# Fitting a helical minibinder to the sheet of an RHS repeat protein

An open β-sheet poses an awkward chemical problem. Its hydrophobic side chains lie spread among arginines, acids and tyrosine hydroxyls, so a binder has to cover the greasy patches without leaving buried polar groups unpaired. Here the sheet belonged to an RHS repeat protein from Burkholderia, possibly a single domain of it, and the binder was a helical miniprotein of 68 residues.

Target sequence: RYDSRGQLVAIVDASGSEARFEYDDAQQLVAVRLPTGLRVELEYDHLRRLIARKAPDGTTTSYRYGARGELLRIVQGDRETRLDYDARLRSSEIVLPGGARFRRQVDVLGRLLEETGPDGQCTRFDYRAGPDNPRGALRTITRP

Starting binder: MEEDKEKYFSIFLLLLKEAIRSGIDKEILIAALVFYEELGPDYVAEKTGDESAPADFLWFVAKYMGSQ

Predicted starting complex, target first:
């Protein structure tokens, strides 16, 4: 469900569970009402980037960015997700809380070319565009 | 609770679909991130059957929350 400004103000799943969304005058999402009735608050910096999430129990999550605007960390207490990138922002690594490490590369169009899981298993993705597939849909997944 | 996580996961998937359909609306993607954070990476990996699903979602978020 959208308001007159085109903002998503509610979503309802098939079971009738509802989430509601609150925005400021700059059209930034500042609160989410969960199906349980709990309200999560969101904070932004002067560049309109999400910097904090405040749960109803007082738990705060922070979001940190690099000089190129790239998301580097999501931190809640001692739980940390780390994101690292190469200079062109096409190769990246994510380390989840608990230590699981994932790597990926994307092409110049941002499409996933390769993904490596925590055990080092590499999955490659092939996109073959042509008259039969003008959108370049995923054609091939190659696993070790 | 577990019932709450099922509701959160259902809403998470709807929000992700809506974010994509809307041309990657940043605010809807942030809403999806709120639900992802309530679920946690282990729950998302288990429910999807894909241990890389949490990382895939976070890479998607990072692409549109960054200024690149």

All structures and binding outcomes below were computed, and none was measured. Each mutant was built on the best design so far, called the template, and compared with it.

## The target's N-terminal strands

The first mutation, S22R, replaced a serine in binder helix 1 that had no lasting contact with the target. As far as predicted binding went, it was neutral, and the template was kept. The arginine lay against target Tyr2 and hydrogen-bonded to the backbone of Gly6. Such exposed contacts may have repaid little more than the cost of ordering a flexible side chain.

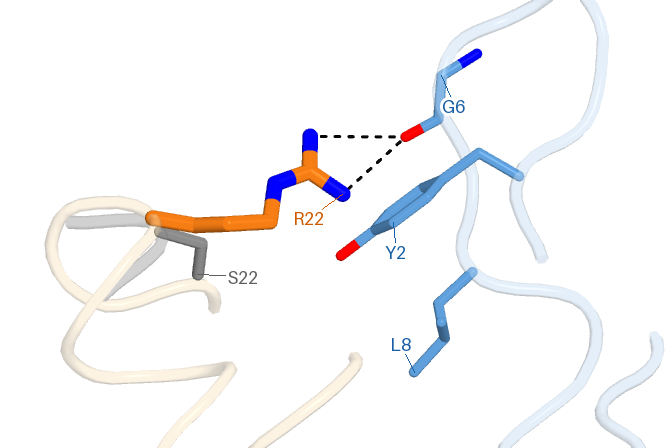
S22R beside target Tyr2, Gly6 and Leu8, with the old side chain gray, the new one orange and target residues blue. In every panel, a dashed line is a polar contact in that particular model; some don't hold up in repeat predictions, and the text doesn't count them.

The next mutant combined D4T and E18V in helix 1 with E27R and A31F in helix 2. Binder Asp4 had touched target Thr36, Glu18 had hydrogen-bonded to target Tyr2, Glu27 to the backbone of target Leu29, and Ala31 had rested on target Phe21. Introduced together, these mutations severely compromised the predicted affinity. Both hydrogen bonds disappeared, and Arg27 turned to target Gln7. Phe31 reached more of the sheet, but binder Lys26, Ile28 and Ile30 lost contacts, suggesting that the ring may have propped the helix away.

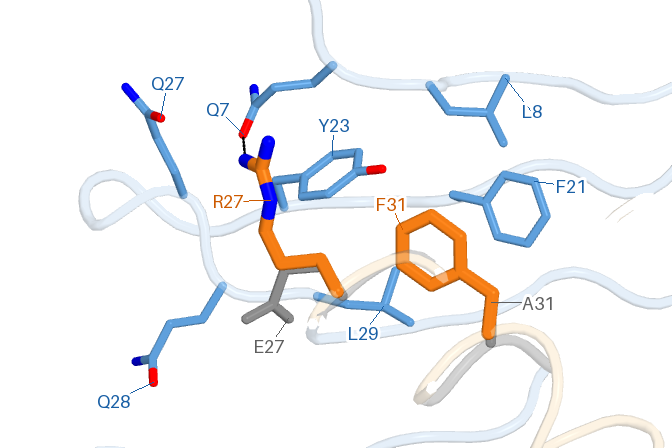
E27R and A31F among target Gln7, Phe21, Tyr23 and Leu29.

## The target's C-terminal strands

Q68L changed the binder's last residue, which had no regular partner. In terms of modelled binding, it was neither a gain nor a loss. The leucine reached target Glu70 and Leu89, but a chain end was probably too mobile to profit from this.

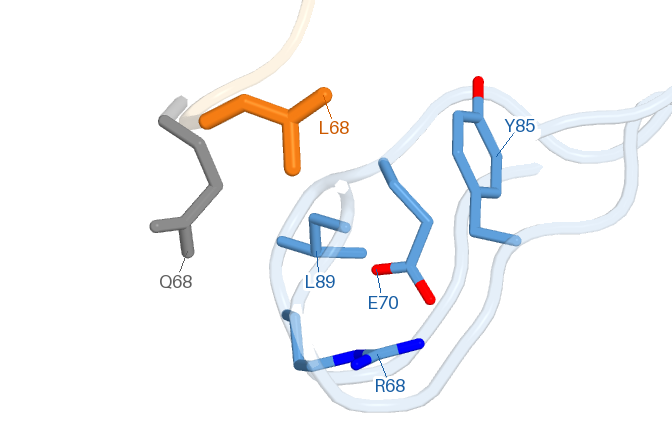
Q68L near target Arg68, Glu70, Tyr85 and Leu89.

P41R, E51D, A55D and Q68Y came together. Binder Pro41, in helix 3, had grazed target Arg79 and Leu96, loop residue Glu51 had touched target Pro118, and Ala55, in helix 4, had sat on target Phe102, while Gln68 had been free. For binding the target, the set was predicted to be detrimental. Tyr68 found target Leu89, but Asp51 lost contact and binder Trp59 gave up its hydrogen bond to target Ser92. Asp55 pressed a carboxylate against the Phe102 ring, a plausible desolvation cost that was not tested alone.

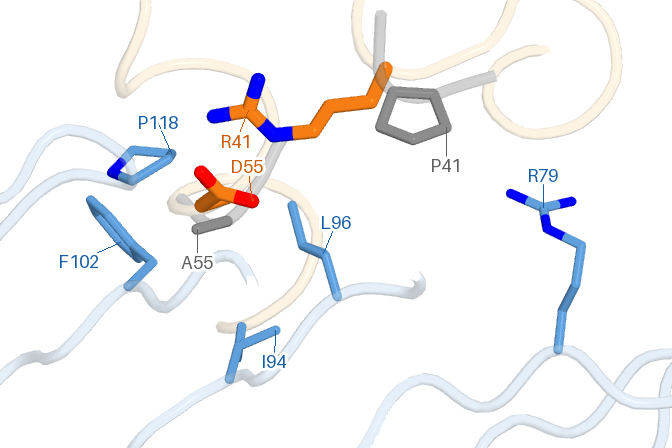
A55D and P41R with target Arg79, Ile94, Leu96 and Phe102.

## Helix 2 and its flanks

Another mutant carried K7E, I28F, A31L and P41I. Binder Lys7 had lain along target Ser17 and Pro35, Ile28 on target Leu8 and Ala31 on target Phe21, with Pro41 at the fringe. The computed affinity was badly compromised. Glu7 hydrogen-bonded to target Ser17, and each new hydrophobic side chain found extra packing, yet binder Glu27 lost its bond to the backbone of target Leu29. Added bulk may again have unseated the start of helix 2.

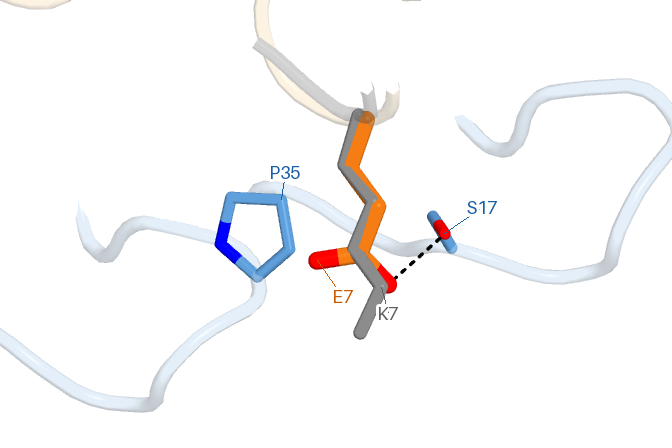
K7E beside target Ser17 and Pro35.

E27H, A31P, E37D and A55S altered the glutamate bonded to target Leu29, the alanines on target Phe21 and Phe102, and a glutamate lying against target Arg53. In predicted binding, this was a step backward from the template. Asp37 gained a salt bridge to target Arg53 and a hydrogen bond to Tyr63, but His27 hardly engaged the target. That lost anchor, or distortion of helix 2 by proline, could have outweighed the gains.

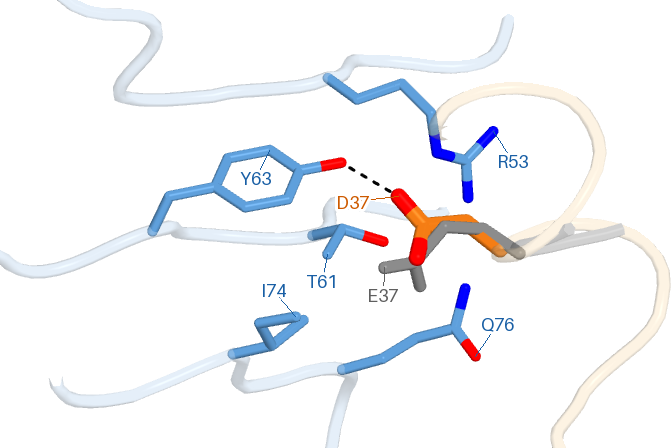
E37D with target Arg53, Thr61, Tyr63, Ile74 and Gln76.

E27N, F35L, W59F and G66N spanned the interface. Binder Glu27 had held the target's Leu29 backbone, and Phe35 had covered target Ala19, Val32, Leu34 and Pro35. Trp59, in helix 4, had lain across target Ile94, Phe102 and Arg104 while hydrogen-bonding to Ser92, and loop residue Gly66 had brushed target Gly69. As far as binding went, the combination was predicted to be beneficial, and it became the template.

Asn27 hydrogen-bonded to the backbones of both target Gln27 and Leu29, as suits an amide that can donate and accept. Asn66 bonded to target Tyr85 and the Leu71 backbone. Phe59 kept most of the tryptophan's footprint, binder Asp56 gained a salt bridge to target Arg104, and Leu35 retained only target Leu34. Better polar pairing may have mattered more than bulk, but no single mutation could be credited.

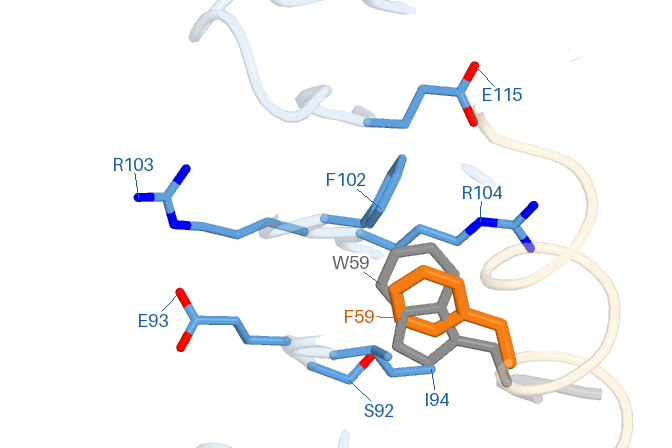
W59F among target Ser92, Ile94, Phe102, Arg104 and Glu115.

## Helix 1 and the rim of the interface

Y8E, P41G, E51R and K63R were made on this new template. Binder Tyr8 had covered target Leu34, Pro35 and Thr36, hydrogen-bonding to the last, and Glu51 had touched target Pro118. Pro41 and Lys63 had only skimmed the surface. The mutant's predicted affinity was conserved, and it was not adopted. Glu8 kept only target Pro35, Gly41 made no contact, Arg51 paired with target Asp119, and Arg63 reached target Gly110. Either gains offset losses or these positions mattered little.

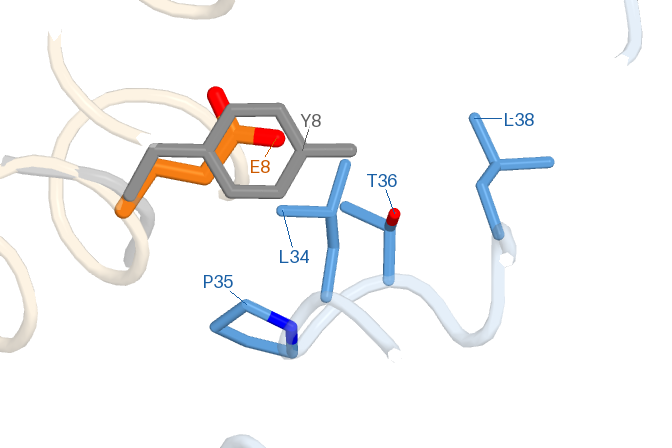
Y8E near target Leu34, Pro35, Thr36 and Leu38.

Next came L14I, E38K, P54A and A55Y. Binder Leu14 had rested on target Ile11 and Asp13, Glu38 had formed a salt bridge with target Arg53, Pro54 had grazed target Leu96, and Ala55 had faced target Phe102. In modelled binding, this was a long step backward. Ile14 kept the same partners, Ala54 touched nothing, and Tyr55 spread onto target Leu96. Lys38 lost the salt bridge, so a positive charge near target Arg53 was one suspect, and crowding at binder position 55 another.

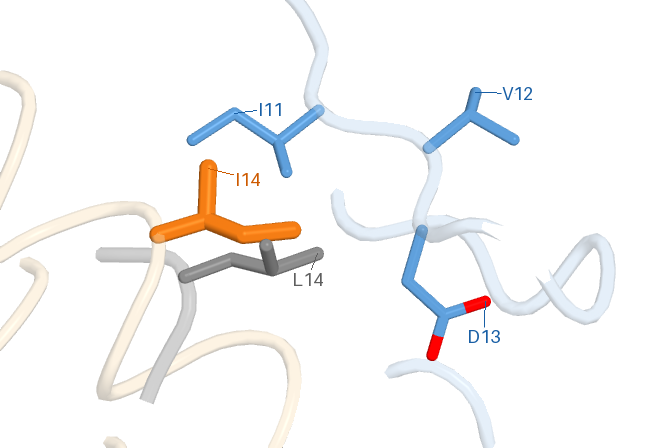
L14I against target Ile11, Val12 and Asp13.

Y8H changed only the binder tyrosine lying over target Leu34 to Thr36. For binding the target, it was computed to be neutral. Histidine touched just target Pro35, which suggested that the tyrosine's wider packing and hydrogen bond were largely dispensable.

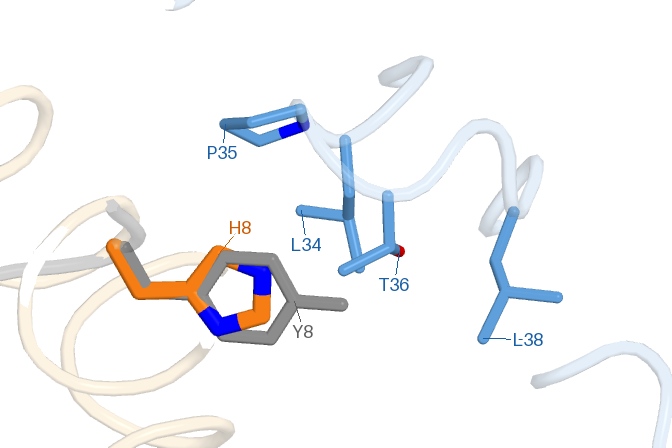
Y8H beside target Leu34, Pro35, Thr36 and Leu38.

## The binder's C-terminal loop

M65I replaced a methionine that by then only brushed target Leu50 and Tyr65. Introduced into the binder, it improved the predicted affinity and was carried forward into the template. Ile65 itself merely grazed target Tyr65, but binder Asn66 shifted from target Glu70 and Leu71 to lie against Arg49 and hydrogen-bond to the Gly69 backbone. The β-branched residue may have restrained the loop, although the contacts alone did not explain the gain.

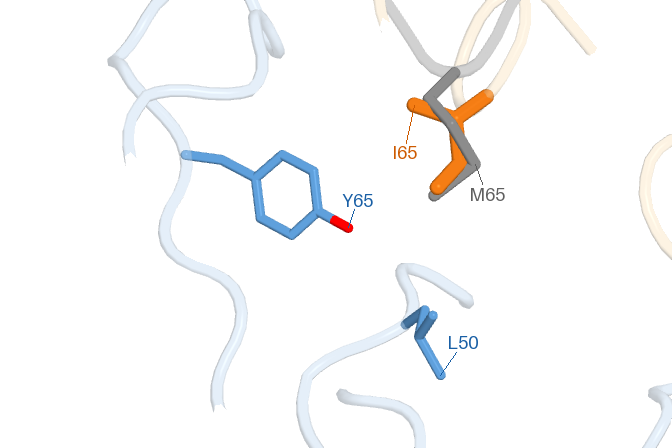
M65I near target Leu50 and Tyr65.

## Hydrophobic patches at either end of the sheet

L14I, L15W, I30K and N66E followed. Binder Leu14 and Leu15 had shared target Ile11, Ile30 had nestled among target Leu29, Tyr44 and Leu50, and Asn66 had held the target's Gly69 backbone. In terms of predicted binding, the mutant fell far behind the template. Trp15 spread widely over the sheet, while Ile14 and binder Lys7 lost their contacts. Lys30 hydrogen-bonded to target Tyr44 but left both leucines, and Glu66 bonded to the target's Leu50 backbone. A displaced helix 1 and a charge in a greasy patch were both plausible causes.

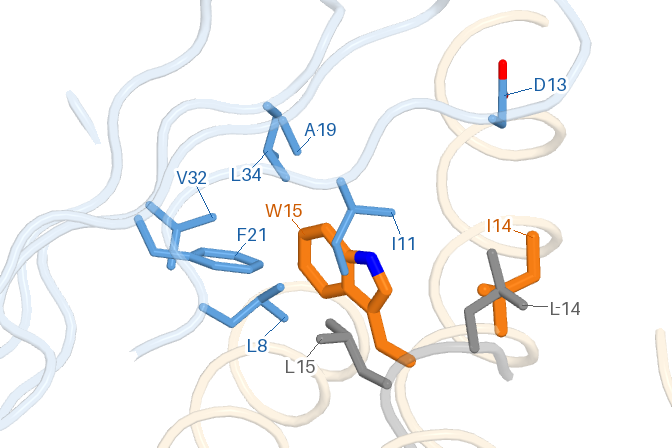
L15W and L14I over target Ile11, Asp13, Ala19, Phe21, Val32 and Leu34.

P41F isolated the helix 3 proline, which had lightly touched target Arg79, Leu96 and Pro97. As far as binding went, it was predicted to be detrimental. The ring settled on target Leu96 and Pro97 with no losses elsewhere, so the contacts offered no explanation. The cost may have lain in the binder's own conformation.

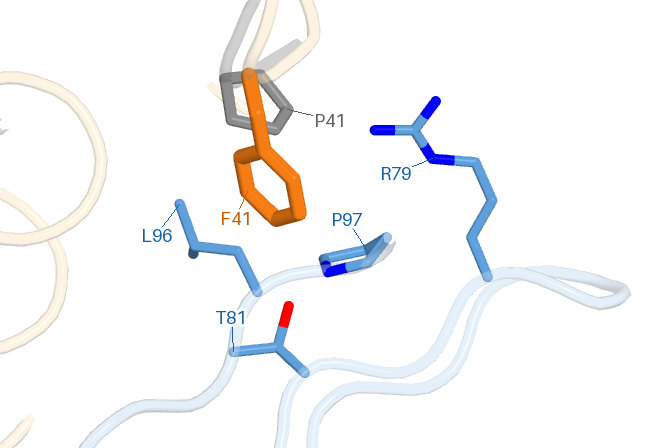
P41F with target Arg79, Thr81, Leu96 and Pro97.

## Where polar groups border the hydrophobic face

E18R, L35I, Y36W and A55P were combined. In this template, binder Glu18 had paired with target Arg1 and hydrogen-bonded to Tyr2. Leu35 had touched target Leu34, Tyr36 had skimmed target Leu96, and Ala55 had met target Phe102. The expected affinity was severely compromised. Arg18 kept the hydrogen bond but lost the salt bridge, Trp36 made no lasting contact, and Ile35 and Pro55 kept their partners. Charge reversal and a proline within helix 4 were the likeliest liabilities.

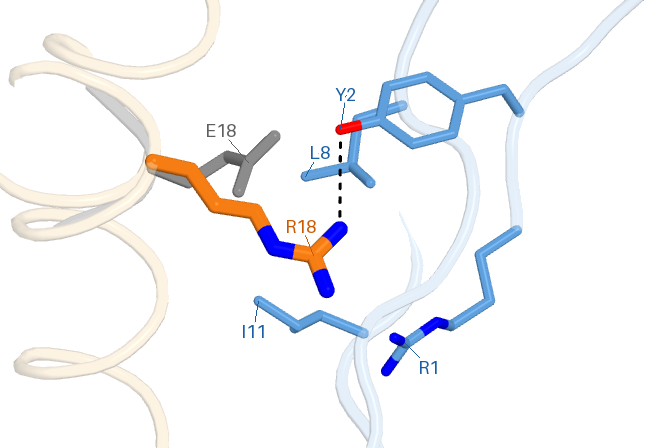
E18R beside target Arg1, Tyr2, Leu8 and Ile11.

E38S removed the helix 2 glutamate that had touched target Leu34 and paired with Arg53. In computed binding, it was neither a gain nor a loss, and the template stood. Ser38 and the backbone of binder Val34 both hydrogen-bonded to target Arg53. With binder Glu37 also nearby, that arginine apparently accepted a neutral partner, so any harm from the earlier lysine probably went beyond losing a salt bridge.

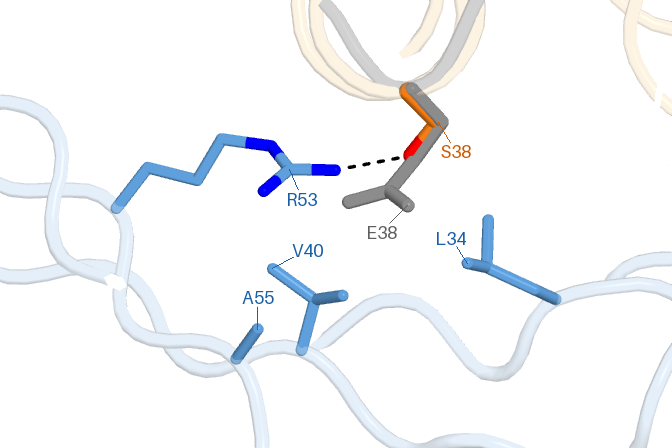
E38S among target Leu34, Val40, Arg53 and Ala55.

I11S changed the binder's own Ile11, in helix 1, which had lain on target Ile11 and Asp13. For binding the target, it was predicted to be detrimental. Serine scarcely reached the sheet, binder Leu14 also lost target Ile11, and contacts shifted in the binder's distant C-terminal loop. The isoleucine had probably both covered a hydrophobic patch and helped seat its helix.

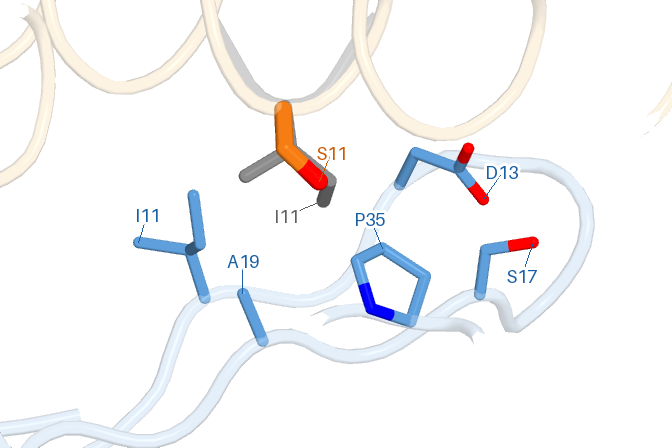
I11S facing target Ile11, Asp13, Ser17, Ala19 and Pro35.

Another mutant joined I30T, Y36L, E37R and A55L. Binder Ile30 had occupied the patch of target Leu29, Tyr44 and Leu50, and Glu37 had bonded to target Arg53 and Tyr63. Tyr36 had been marginal, and Ala55 had rested on target Phe102. The modelled affinity was greatly compromised. Arg37 hydrogen-bonded to target Gln76 but sat close to the like charge of Arg53. Thr30 retained only target Leu29, Leu36 touched nothing, and Leu55 stayed on target Phe102 as binder Ser52 left it. Repulsion and poorer packing probably both contributed.

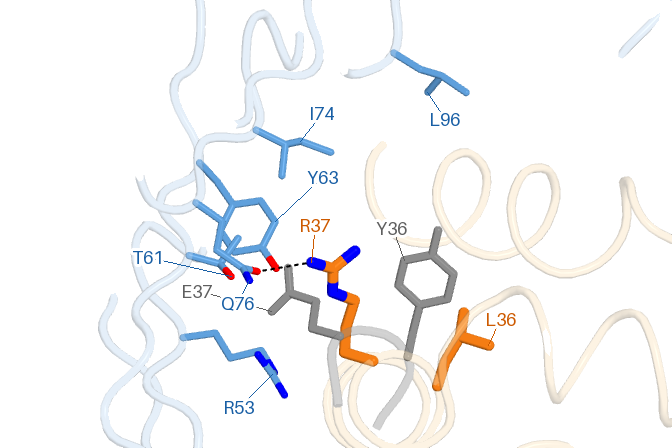
E37R and Y36L with target Arg53, Tyr63, Gln76 and Leu96.

N27D, L35F, S52D and N66A replaced both binder asparagines that had bonded to the target backbone, the leucine on target Leu34 and the serine on target Phe102. In terms of predicted binding, this was a step backward. Asp27 and Ala66 made no such bonds, and Asp52 came near the like charge of target Glu115. Phe35 recovered its original broad packing, which apparently did not make up for these polar mismatches.

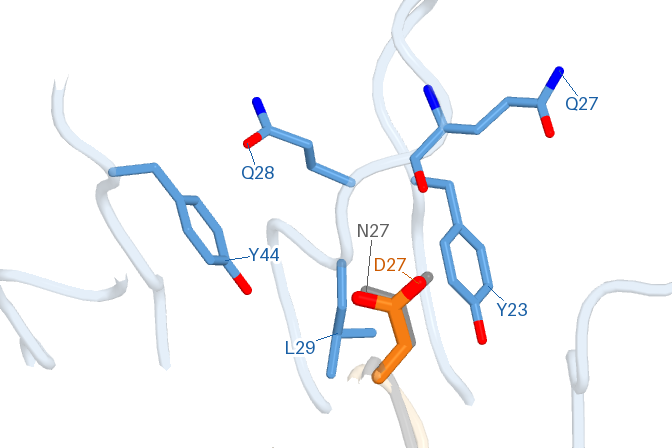
N27D among target Tyr23, Gln27, Gln28, Leu29 and Tyr44.

## The interface as a whole

The best design carried E27N, F35L, W59F, M65I and G66N. It was predicted to bind better than the starting binder, and its interface was modelled with confidence.

Final binder: MEEDKEKYFSIFLLLLKEAIRSGIDKNILIAALVLYEELGPDYVAEKTGDESAPADFLFFVAKYINSQ

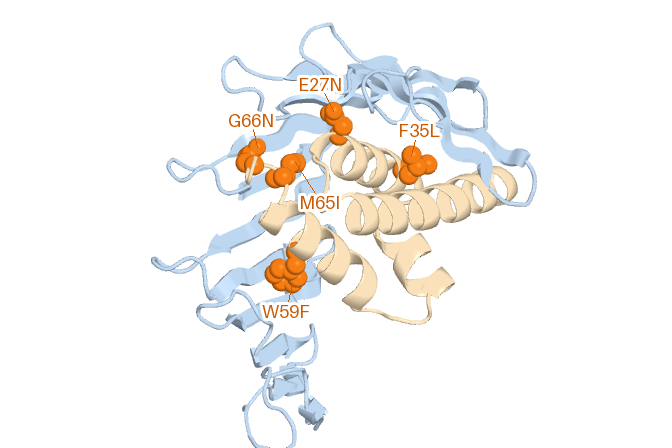
The final complex, with the target pale blue, the binder pale orange and side chains that differ from the start as orange spheres.

The predictions favored hydrophobic side chains of moderate size along the sheet: binder Ile11, Leu14 and Leu15 around target Ile11, binder Ile30, Val34 and Leu35 across the middle, and binder Phe59 over target Ile94 and Phe102. Alanine remained at binder positions 31 and 55, facing target Phe21 and Phe102, and every mutant replacing either fared worse. Among these positions only 11 was tested alone, so the other preferences were inferences.

Among polar residues, the predictions favored designs with asparagines at binder positions 27 and 66 to engage the target backbone, and acids at 18, 37 and 56 opposite target Arg1, Arg53 and Arg104. In the nearby loop, isoleucine was preferred to methionine at binder position 65, while positions 8, 22, 38 and 68 tolerated the single mutations tried.

They disfavored serine at binder position 11 and phenylalanine at 41. Less certainly, they also argued against positive charges facing target Arg1 or Arg53, new acids near target Phe102 and Glu115, prolines introduced into the contact helices, and large side chains that gained contacts at their neighbors' expense.